# Side-chain changes in a nanobody against a DUF4783 protein

The target was a DUF4783 domain-containing protein from Cytophagia.

Target sequence: MKNSKNIFFTLFVLCTLCGFMSGANSREAEIAEIIRGSIKTGNAHTLAGHFERHLELVIDAEQVDFRHVGEGQAELILKNFFKKYPPKDFKYGFQGMASKVRYCTATYQVANGSNFQVYILMRVTDKDYRINTLHFKKE

Starting nanobody, numbered sequentially along the chain: QVQLVESGGGLVQAGGSLRLSCAASGITLRMYIMAWYRQDPGKQRALVARILSSTIIDYDDSVKGRFTISRDNAKNTVHLQMNSLKPEDTAVYYCNAFDYFNNTQYWGQGTQVTVSS

In silico complex, binder last:
């Protein structure tokens, strides 16, 4: 094991570099970590705190395909999804931006099964970041 | 096998309209970022319109208010409604499907749009 100073420095640098863009936006980084932590721990309630009032939710393995579902119903669907597919890990992949949106992919590792590829699109409004679109595609 | 087939191009006078269609097979449209690109001779393909979600669409500034991208999941088709056409809209238009999970793009053969003065 490397000494604790190296581990601490690495974690600090990773936290400051968790933004979606070069030049690190600390608000974007904080939201990204909250989303990662919520999904990684199966916390549908905390995750839903960042939903738009209505969102697009697709989970192909569960035949979930809503263009415009309310945040409360989406929370319930995801609570059941996390129970059925217990998360082991969640890792961000590709990140991009357009106009007033930020989007990314991620890998959702299931403790006892096939993984999911995840697409997250967030709308940016006056420094507020809300999940507009959330897709889970089974590998 | 993913296959994209464009149609609806042609010759039209300035101020006119065209509706481009892209028939997709081998994919489910909702799981892909669908887009239209254009290509001028000797240039790289440039984004015209892109569906990022069912409620968020990314348009090139030169076509905003004139072009509308849409998709029909039941028919597995994507459309580009092109209104108020200008001679500078003349190009080959390509349908594009981006599989962001596998970082892979699929292209159609293209359809020529020619706008005369």
């Amino acid at each position: 094991m490397k000494n604790s100073k190296n581990i601490f420095f690495t974690l600090f640098v990773l936290c400051t570099l968790c933004g979606f863009m070069s030049g690190a936006n600390s608000r974007e980084a904080e939201i990204a970590e909250i989303i990662r932590g919520s999904i990684k721990t199966g916390n549908a309630h905390t995750l839903a705190g960042h939903f738009e009032r209505h969102l697009e939710l697709v989970i192909d393995a569960e035949q979930v395909d809503f263009r415009h579902v309310g945040e409360g119903q989406a929370e319930l669907i995801l609570k059941n999804f996390f129970k059925k597919y217990p998360p082991k890990d969640f890792k961000y992949g590709f990140q991009g931006m357009a106009s007033k949106v930020r989007y990314c992919t991620a890998t959702y590792q299931v403790a006892n099964g096939s993984n999911f590829q995840v697409y997250i699109l967030m709308r940016v409004t006056d420094k507020d970041y809300r999940i507009n679109t959330l897709h889970f595609k089974k590998e | 096998q993913v296959q994209l087939v464009e149609s609806g191009g042609g010759l039209v006078q300035a101020g006119g309209s065209l509706r481009l269609s892209c028939a997709a097979s081998g994919i489910t449209l909702r799981m892909y970022i669908m887009a239209w690109y254009r290509q001028d001779p000797g240039k790289q393909r440039a984004l015209v319109a892109r569906i990022l979600s069912s409620t968020i669409i990314d348009y090139d500034d030169s076509v905003k208010g004139r072009f509308t991208i849409s998709r029909d999941n039941a028919k597995n088709t994507v459309h580009l409604q092109m209104n108020s056409l200008k001679p500078e809209d003349t190009a080959v238009y390509y349908c594009n499907a981006f599989d962001y999970f596998n970082n892979t793009q699929y292209w159609g053969q293209g359809t020529q749009v020619t706008v005369s003065s």

All structures and outcomes described here were computed, and none was measured.

## Trial 1: Arg30 to Tyr, Leu52 to Asn, Ser53 to Thr, Tyr100 to Arg

The starting design was the first template, the best design so far against which changes were judged. Its Arg30, in CDR1, formed salt bridges with target Glu56 and Asp65. In CDR2, Leu52 lay against target Tyr103, and Ser53 hydrogen-bonded to target Asn132 and Thr133. Tyr100, in CDR3, rested on target Thr105 and Tyr119.

With these changed to Tyr, Asn, Thr and Arg respectively, the variant was a far poorer predicted binder and was dropped. It could not be placed reliably on the target. Losing the Arg30 charge pairs and a hydrophobic side chain at 52 may have contributed, but no change was isolated.

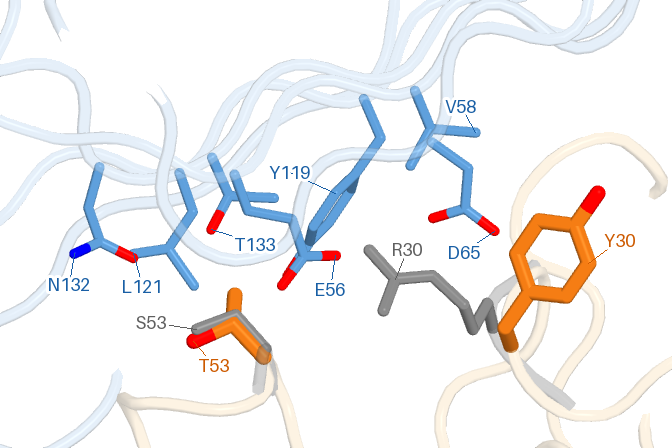
Arg30 to Tyr and Ser53 to Thr, overlaid on the template's pose near target Glu56, Asp65, Asn132 and Thr133, with old side chains gray, new ones orange and target residues blue. Each close-up shows one of several predicted models, with close polar atoms joined by dashes; the text follows the consensus of the predictions, so the two can differ.

## Trial 2: Phe101 to Leu

Binder Phe101, in CDR3, covered target strand residues Gln117, Val118, Tyr119 and Lys137. Changing it to Leu had a positive predicted effect, and the variant became the template.

Leucine itself retained only target Gln117, but binder Ile33 now reached target Tyr119, and binder Leu52 reached target Leu121. The smaller side chain may have let the other loops settle closer.

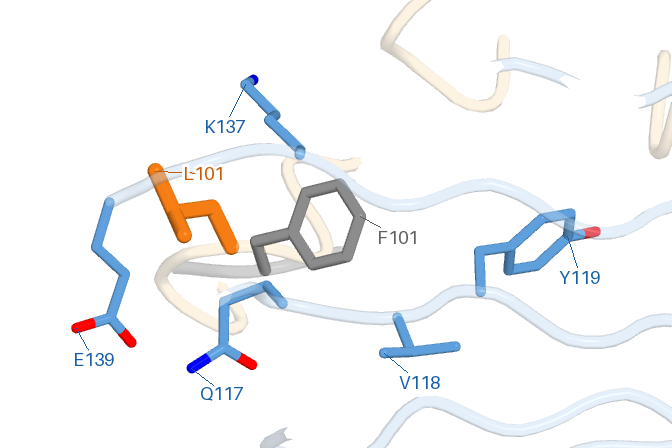
Phe101 to Leu beside target Gln117, Val118, Tyr119 and Lys137.

## Trial 3: Asp99 to Leu

Binder Asp99, in CDR3, only grazed target Lys137. Leucine in its place gave a poorer predicted binder, so Asp stayed.

Leu99 made no lasting contact, and the hydrogen bond from binder Tyr100 to target His135 disappeared, despite some new packing elsewhere. The aspartate may have helped to position its neighbor.

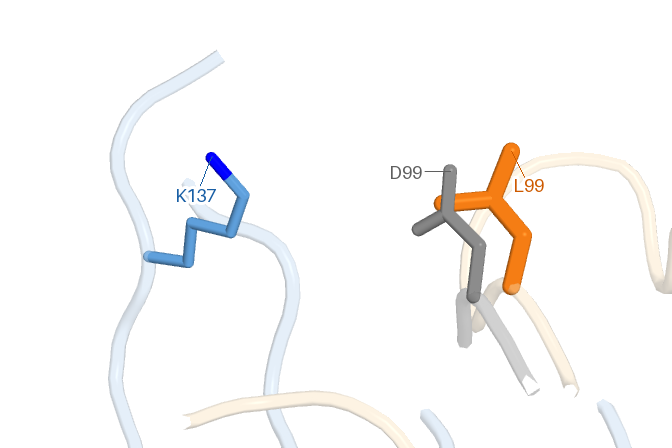
Asp99 to Leu near target Lys137.

## Trial 4: Tyr100 to Arg

Binder Tyr100, which lay against target Thr105 and Tyr119 and hydrogen-bonded to His135, was now changed to Arg on its own. The predicted effect was positive, and Arg100 entered the template.

Arginine preserved the contacts with target Tyr119 and His135 and added a salt bridge to Glu56. The binder shifted, exchanging several other contacts. Arginine probably suited this site because its long stem could lie along a ring while its charged tip reached an acid. The same change had been part of trial 1, so a group's outcome need not apply to each member.

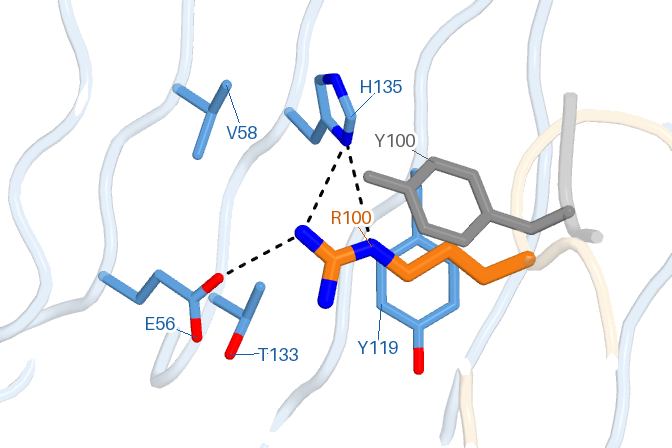
Tyr100 to Arg, with the old binder overlaid on the new pose, near target Glu56, Tyr119 and His135.

## Trial 5: Leu52 to Phe

In the shifted template, binder Leu52 touched only target Val101. The Phe variant was a better predicted binder and was carried forward.

Its ring reached target Ala98, Val101, Tyr103 and Leu121. It probably filled this hydrophobic strand surface more completely than leucine had, outweighing some lost contacts at binder Arg30.

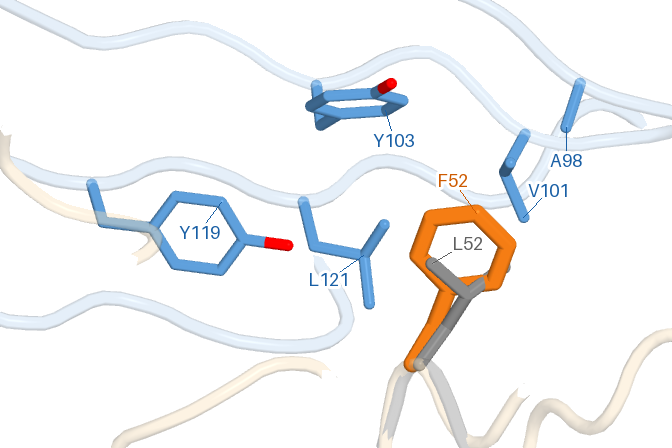
Leu52 to Phe among target Ala98, Val101, Tyr103 and Leu121.

## Trial 6: Leu101 to Val

By now, binder Leu101 spanned target Gln117, Val118, Tyr119 and Lys137. Shortening it to Val had a strongly negative predicted effect, and the template kept Leu.

The valine merely brushed target Phe94, Thr105 and Gln117. The binder moved, and its Arg100 lost the salt bridge to target Glu56. Valine, which branches close to the backbone, probably lacked the reach to hold CDR3 in place.

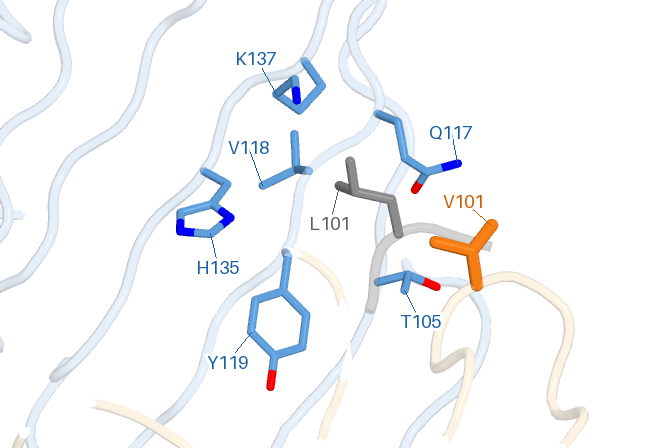
Binder Leu101 to Val near target Thr105, Gln117, Tyr119 and Lys137.

## Trial 7: Asn102 to Gly

Binder Asn102, in CDR3, made only glancing contact with target Gln117. The predicted effect of Gly was about neutral, leaving the template unchanged. Glycine had no persistent contact, suggesting that the amide had contributed little.

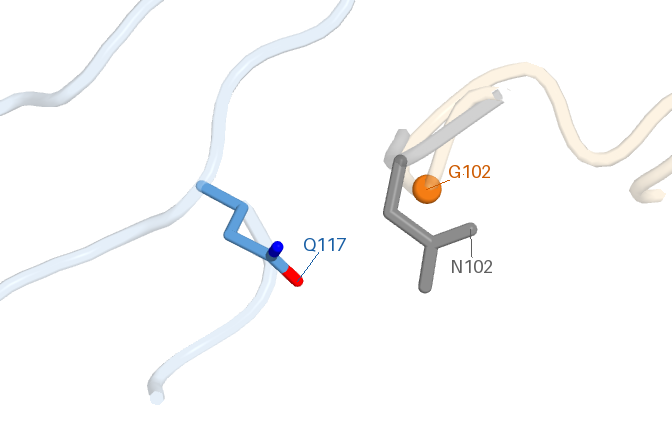
Asn102 to Gly near target Gln117.

## Trial 8: Phe52 to Gln, Ile56 to Asp, Leu101 to His, Asn103 to Val

In the binder's CDR2, Phe52 and Ile56 shared target Val101 and Leu121, with Ile56 also touching Arg123 and Asn132. In CDR3, Leu101 lay by target Tyr119, and Asn103 by target Phe94. Changing them to Gln, Asp, His and Val respectively produced a much poorer predicted binder, which was discarded.

No dependable arrangement of the complex emerged. Placing polar groups at hydrophobic contacts was a plausible cause, although the individual effects could not be separated.

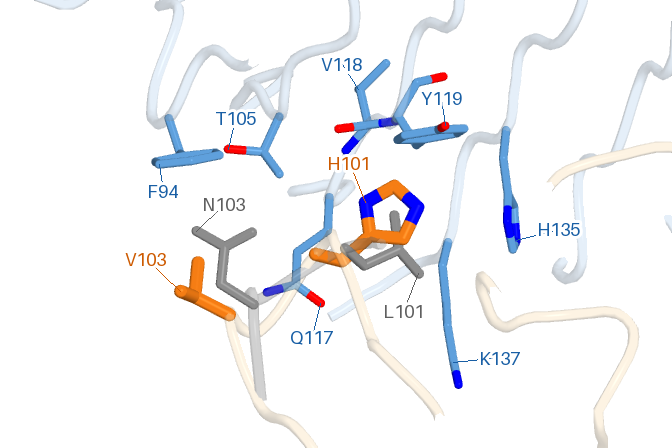
Leu101 to His and Asn103 to Val, overlaid on the template's pose near target Phe94, Gln117, Tyr119 and Lys137.

## Trial 9: Ser53 to Asn, Thr55 to Asp, Leu101 to Phe, Asn103 to Arg

Binder Ser53 and Thr55 hydrogen-bonded to target Asn132, and Thr55 also to Arg123. They became Asn and Asp, while binder Leu101, by target Tyr119, became Phe, and Asn103, by target Phe94, became Arg. The result was neither a better nor a poorer predicted binder, and the template stood.

Asn53 bonded to target Asn132 and Thr133, whereas Asp55 lost the threonine's bonds. Phe101 kept leucine's partners and added target His135, and Arg103 touched target Phe12 and Phe94. Gains and losses may have cancelled.

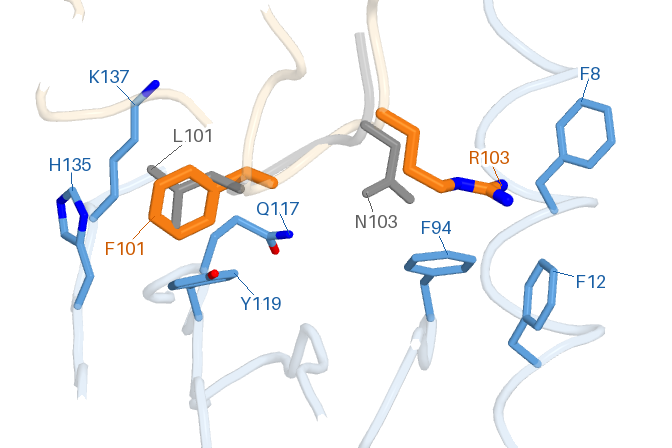
Leu101 to Phe and Asn103 to Arg near target Phe12, Phe94, Tyr119 and His135.

## Trial 10: Thr104 to Lys

Binder Thr104, in CDR3, had no stable partner on the target. Changing it to Lys had essentially no predicted effect, and Thr stayed. Lysine found no partner either, which probably explained the indifference.

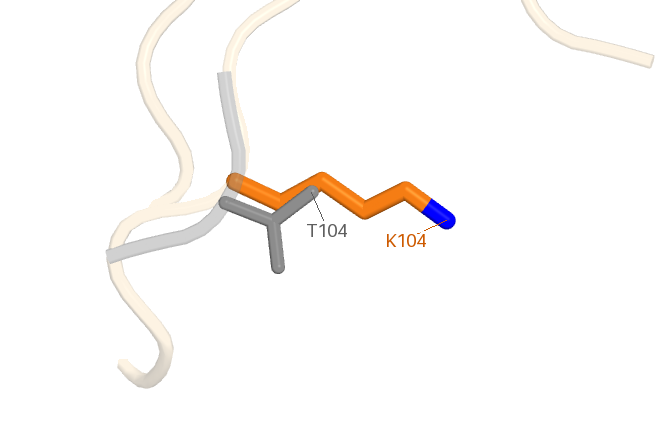
Thr104 to Lys, with no target residue close enough to be drawn.

## Trial 11: Asn102 to Ser

Binder Asn102, still just grazing target Gln117, was changed to Ser. This comparable predicted binder did not replace the template. Like glycine, serine made no sustained contact, again suggesting a peripheral position.

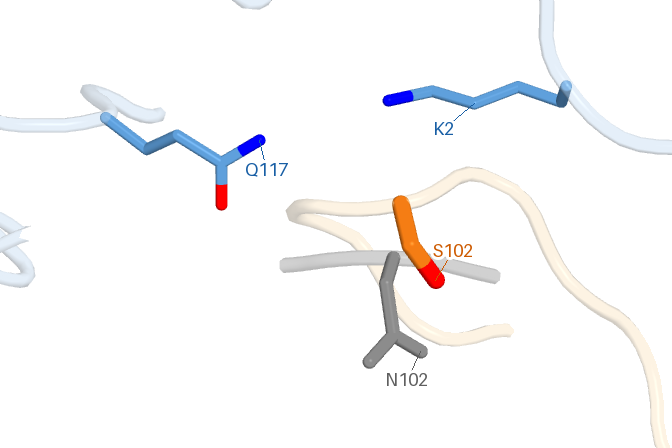
Asn102 to Ser with target Lys2 and Gln117.

## Trial 12: Thr55 to Ser, Ile56 to Phe, Asp58 to Arg, Leu101 to Ala

Binder Thr55 and Ile56 both met target Arg123 and Asn132, and Ile56 also met Val101 and Leu121. Binder Asp58 skimmed target Ala98, while Leu101 covered the patch around target Tyr119. With Ser, Phe, Arg and Ala in their respective places, the predicted effect was strongly negative, and none was kept.

The binder's placement became uncertain. Alanine may have been too short at 101, as valine seemed to be, but the CDR2 changes could also have contributed.

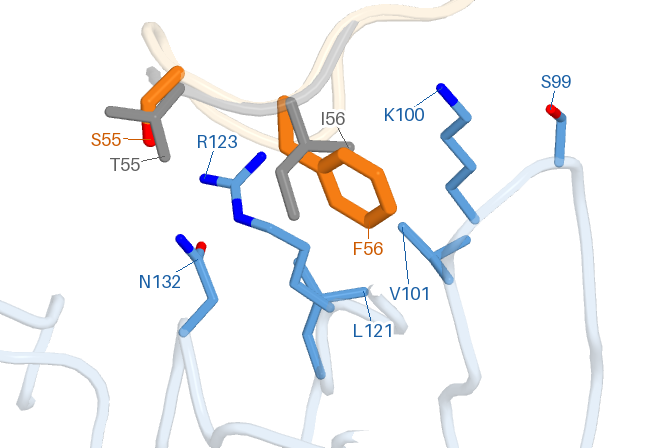
Ile56 to Phe and Thr55 to Ser, overlaid on the template's pose near target Val101, Leu121, Arg123 and Asn132.

## Trial 13: Phe52 to Tyr

Binder Phe52 sat among target Ala98, Val101, Tyr103 and Leu121, and changing it to Tyr added a hydroxyl. The variant was a far poorer predicted binder, so Phe remained.

Tyrosine held only target Val101 and Leu121. The binder shifted, and its Arg100 lost the salt bridge to target Glu56. The hydroxyl probably found too little room, or no polar partner, on this hydrophobic patch.

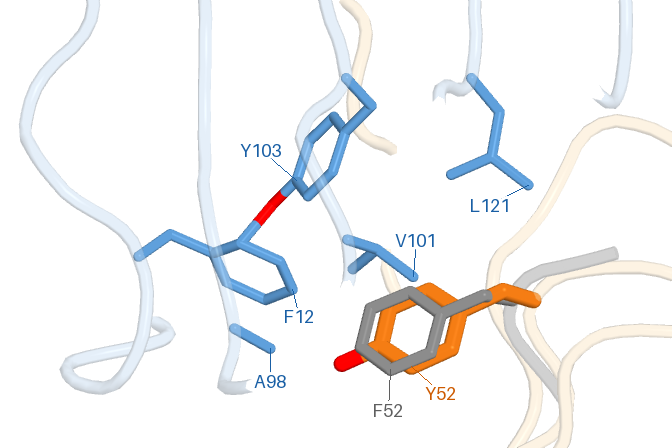
Phe52 to Tyr, with the old binder overlaid on the new pose, near target Ala98, Val101, Tyr103 and Leu121.

## Trial 14: Met31 to Phe, Thr55 to Asp, Ile57 to Thr, Phe98 to Ile

Binder Met31, in CDR1, touched target Val58, and Thr55 hydrogen-bonded to target Arg123 and Asn132. Binder Ile57 in CDR2 and Phe98 in CDR3 had no regular target contact. Changing them to Phe, Asp, Thr and Ile respectively gave a better predicted binder, and all four entered the template.

Phe31 reached target His135 as well as Val58. Asp55 only brushed target Arg123, while Thr57 and Ile98 stayed off the interface. Elsewhere, binder Ile33 and Asp58 gained packing against target Tyr103 and Ala98 respectively, while binder Ser53 and Ile56 gave up some contact. The broader coverage by Phe31 was a plausible contributor, but it was never tested alone.

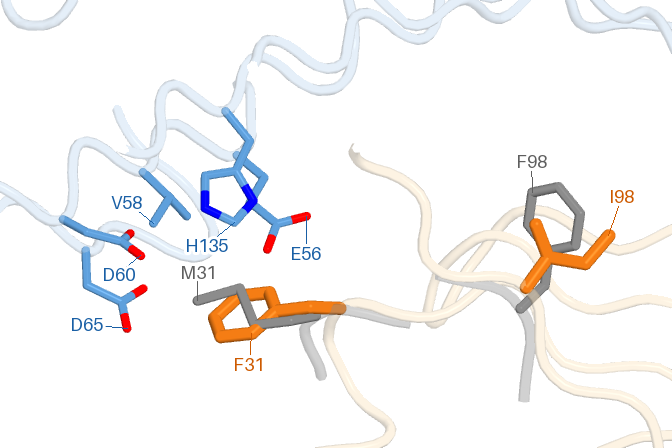
Met31 to Phe and Phe98 to Ile, with target Glu56, Val58 and His135.

## Trial 15: Leu101 to Tyr

Binder Leu101 now touched target Gln117, Val118, Tyr119, His135 and Lys137. For Tyr, the predicted effect was large and negative, and leucine was retained.

Tyrosine hydrogen-bonded to target His135 but left Val118. As the pose moved, binder Arg100 lost its own bond to that histidine, and Phe31 lost target Val58. Since Phe had been tolerated here in trial 9, alongside other changes, the hydroxyl may have mattered more than the ring, perhaps by competing with Arg100.

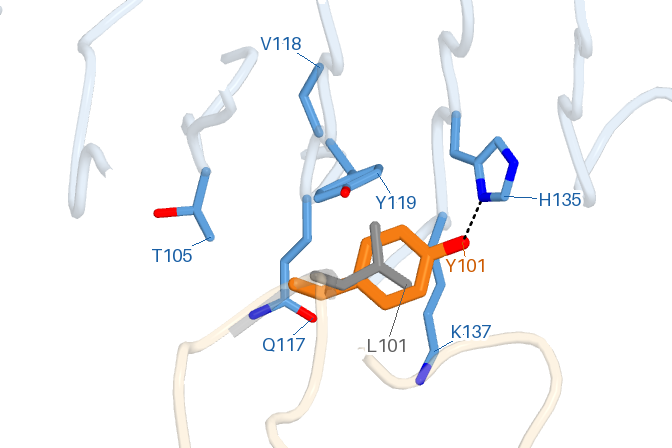
Leu101 to Tyr beside target Gln117, Val118, Tyr119, His135 and Lys137.

## Trial 16: Ile98 to Val

Binder Ile98, which had no consistent target contact, was trimmed to Val. The predicted effect was negligible, and the template kept Ile. Valine also stayed clear of the target, so the missing methyl group probably mattered little.

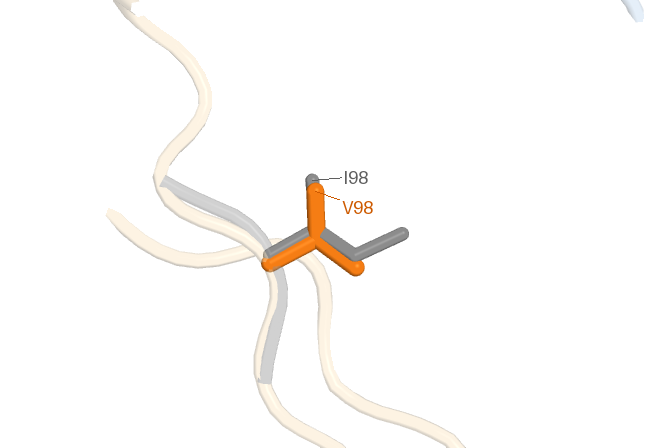
Ile98 to Val, with no target residue near enough to be shown.

## The final design and what the predictions favored

The best design was the template from trial 14, a far better predicted binder than the start. It carried Met31 to Phe, Leu52 to Phe, Thr55 to Asp, Ile57 to Thr, Phe98 to Ile, Tyr100 to Arg and Phe101 to Leu, and its interface was modelled with confidence.

Final sequence: QVQLVESGGGLVQAGGSLRLSCAASGITLRFYIMAWYRQDPGKQRALVARIFSSDITDYDDSVKGRFTISRDNAKNTVHLQMNSLKPEDTAVYYCNAIDRLNNTQYWGQGTQVTVSS

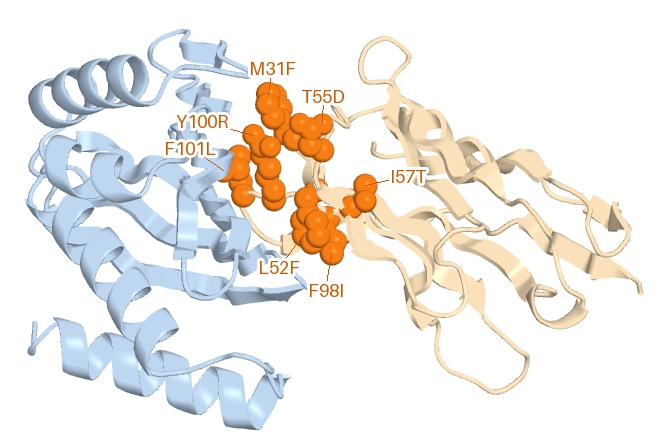
The whole final complex, with the target pale blue, the binder pale orange and side chains that differ from the start as orange spheres.

The predictions favored hydrophobic side chains fitted to the target's strands, with positive charges beside its acids. The clearest preferences were for Phe at binder position 52, against target Ala98, Val101, Tyr103 and Leu121; Arg at 100, linking target Glu56, Tyr119 and His135; and Leu at 101, across target Gln117 to Tyr119, His135 and Lys137.

Other binder residues supported the modelled interface but were never changed alone. Arg30 paired with target Glu56 and Asp65, Phe31 covered target Val58 and His135, and Ile56 lay against target Val101, Arg123 and Asn132. Binder positions 98, 102 and 104 tolerated the changes tried.

The predictions disfavored Tyr at binder positions 52 and 101, the shorter Val at 101, and Leu in place of Asp99. Each of these cost position 100 a salt bridge or hydrogen bond, suggesting that a side chain had to fit its own patch while leaving that position's polar contacts intact.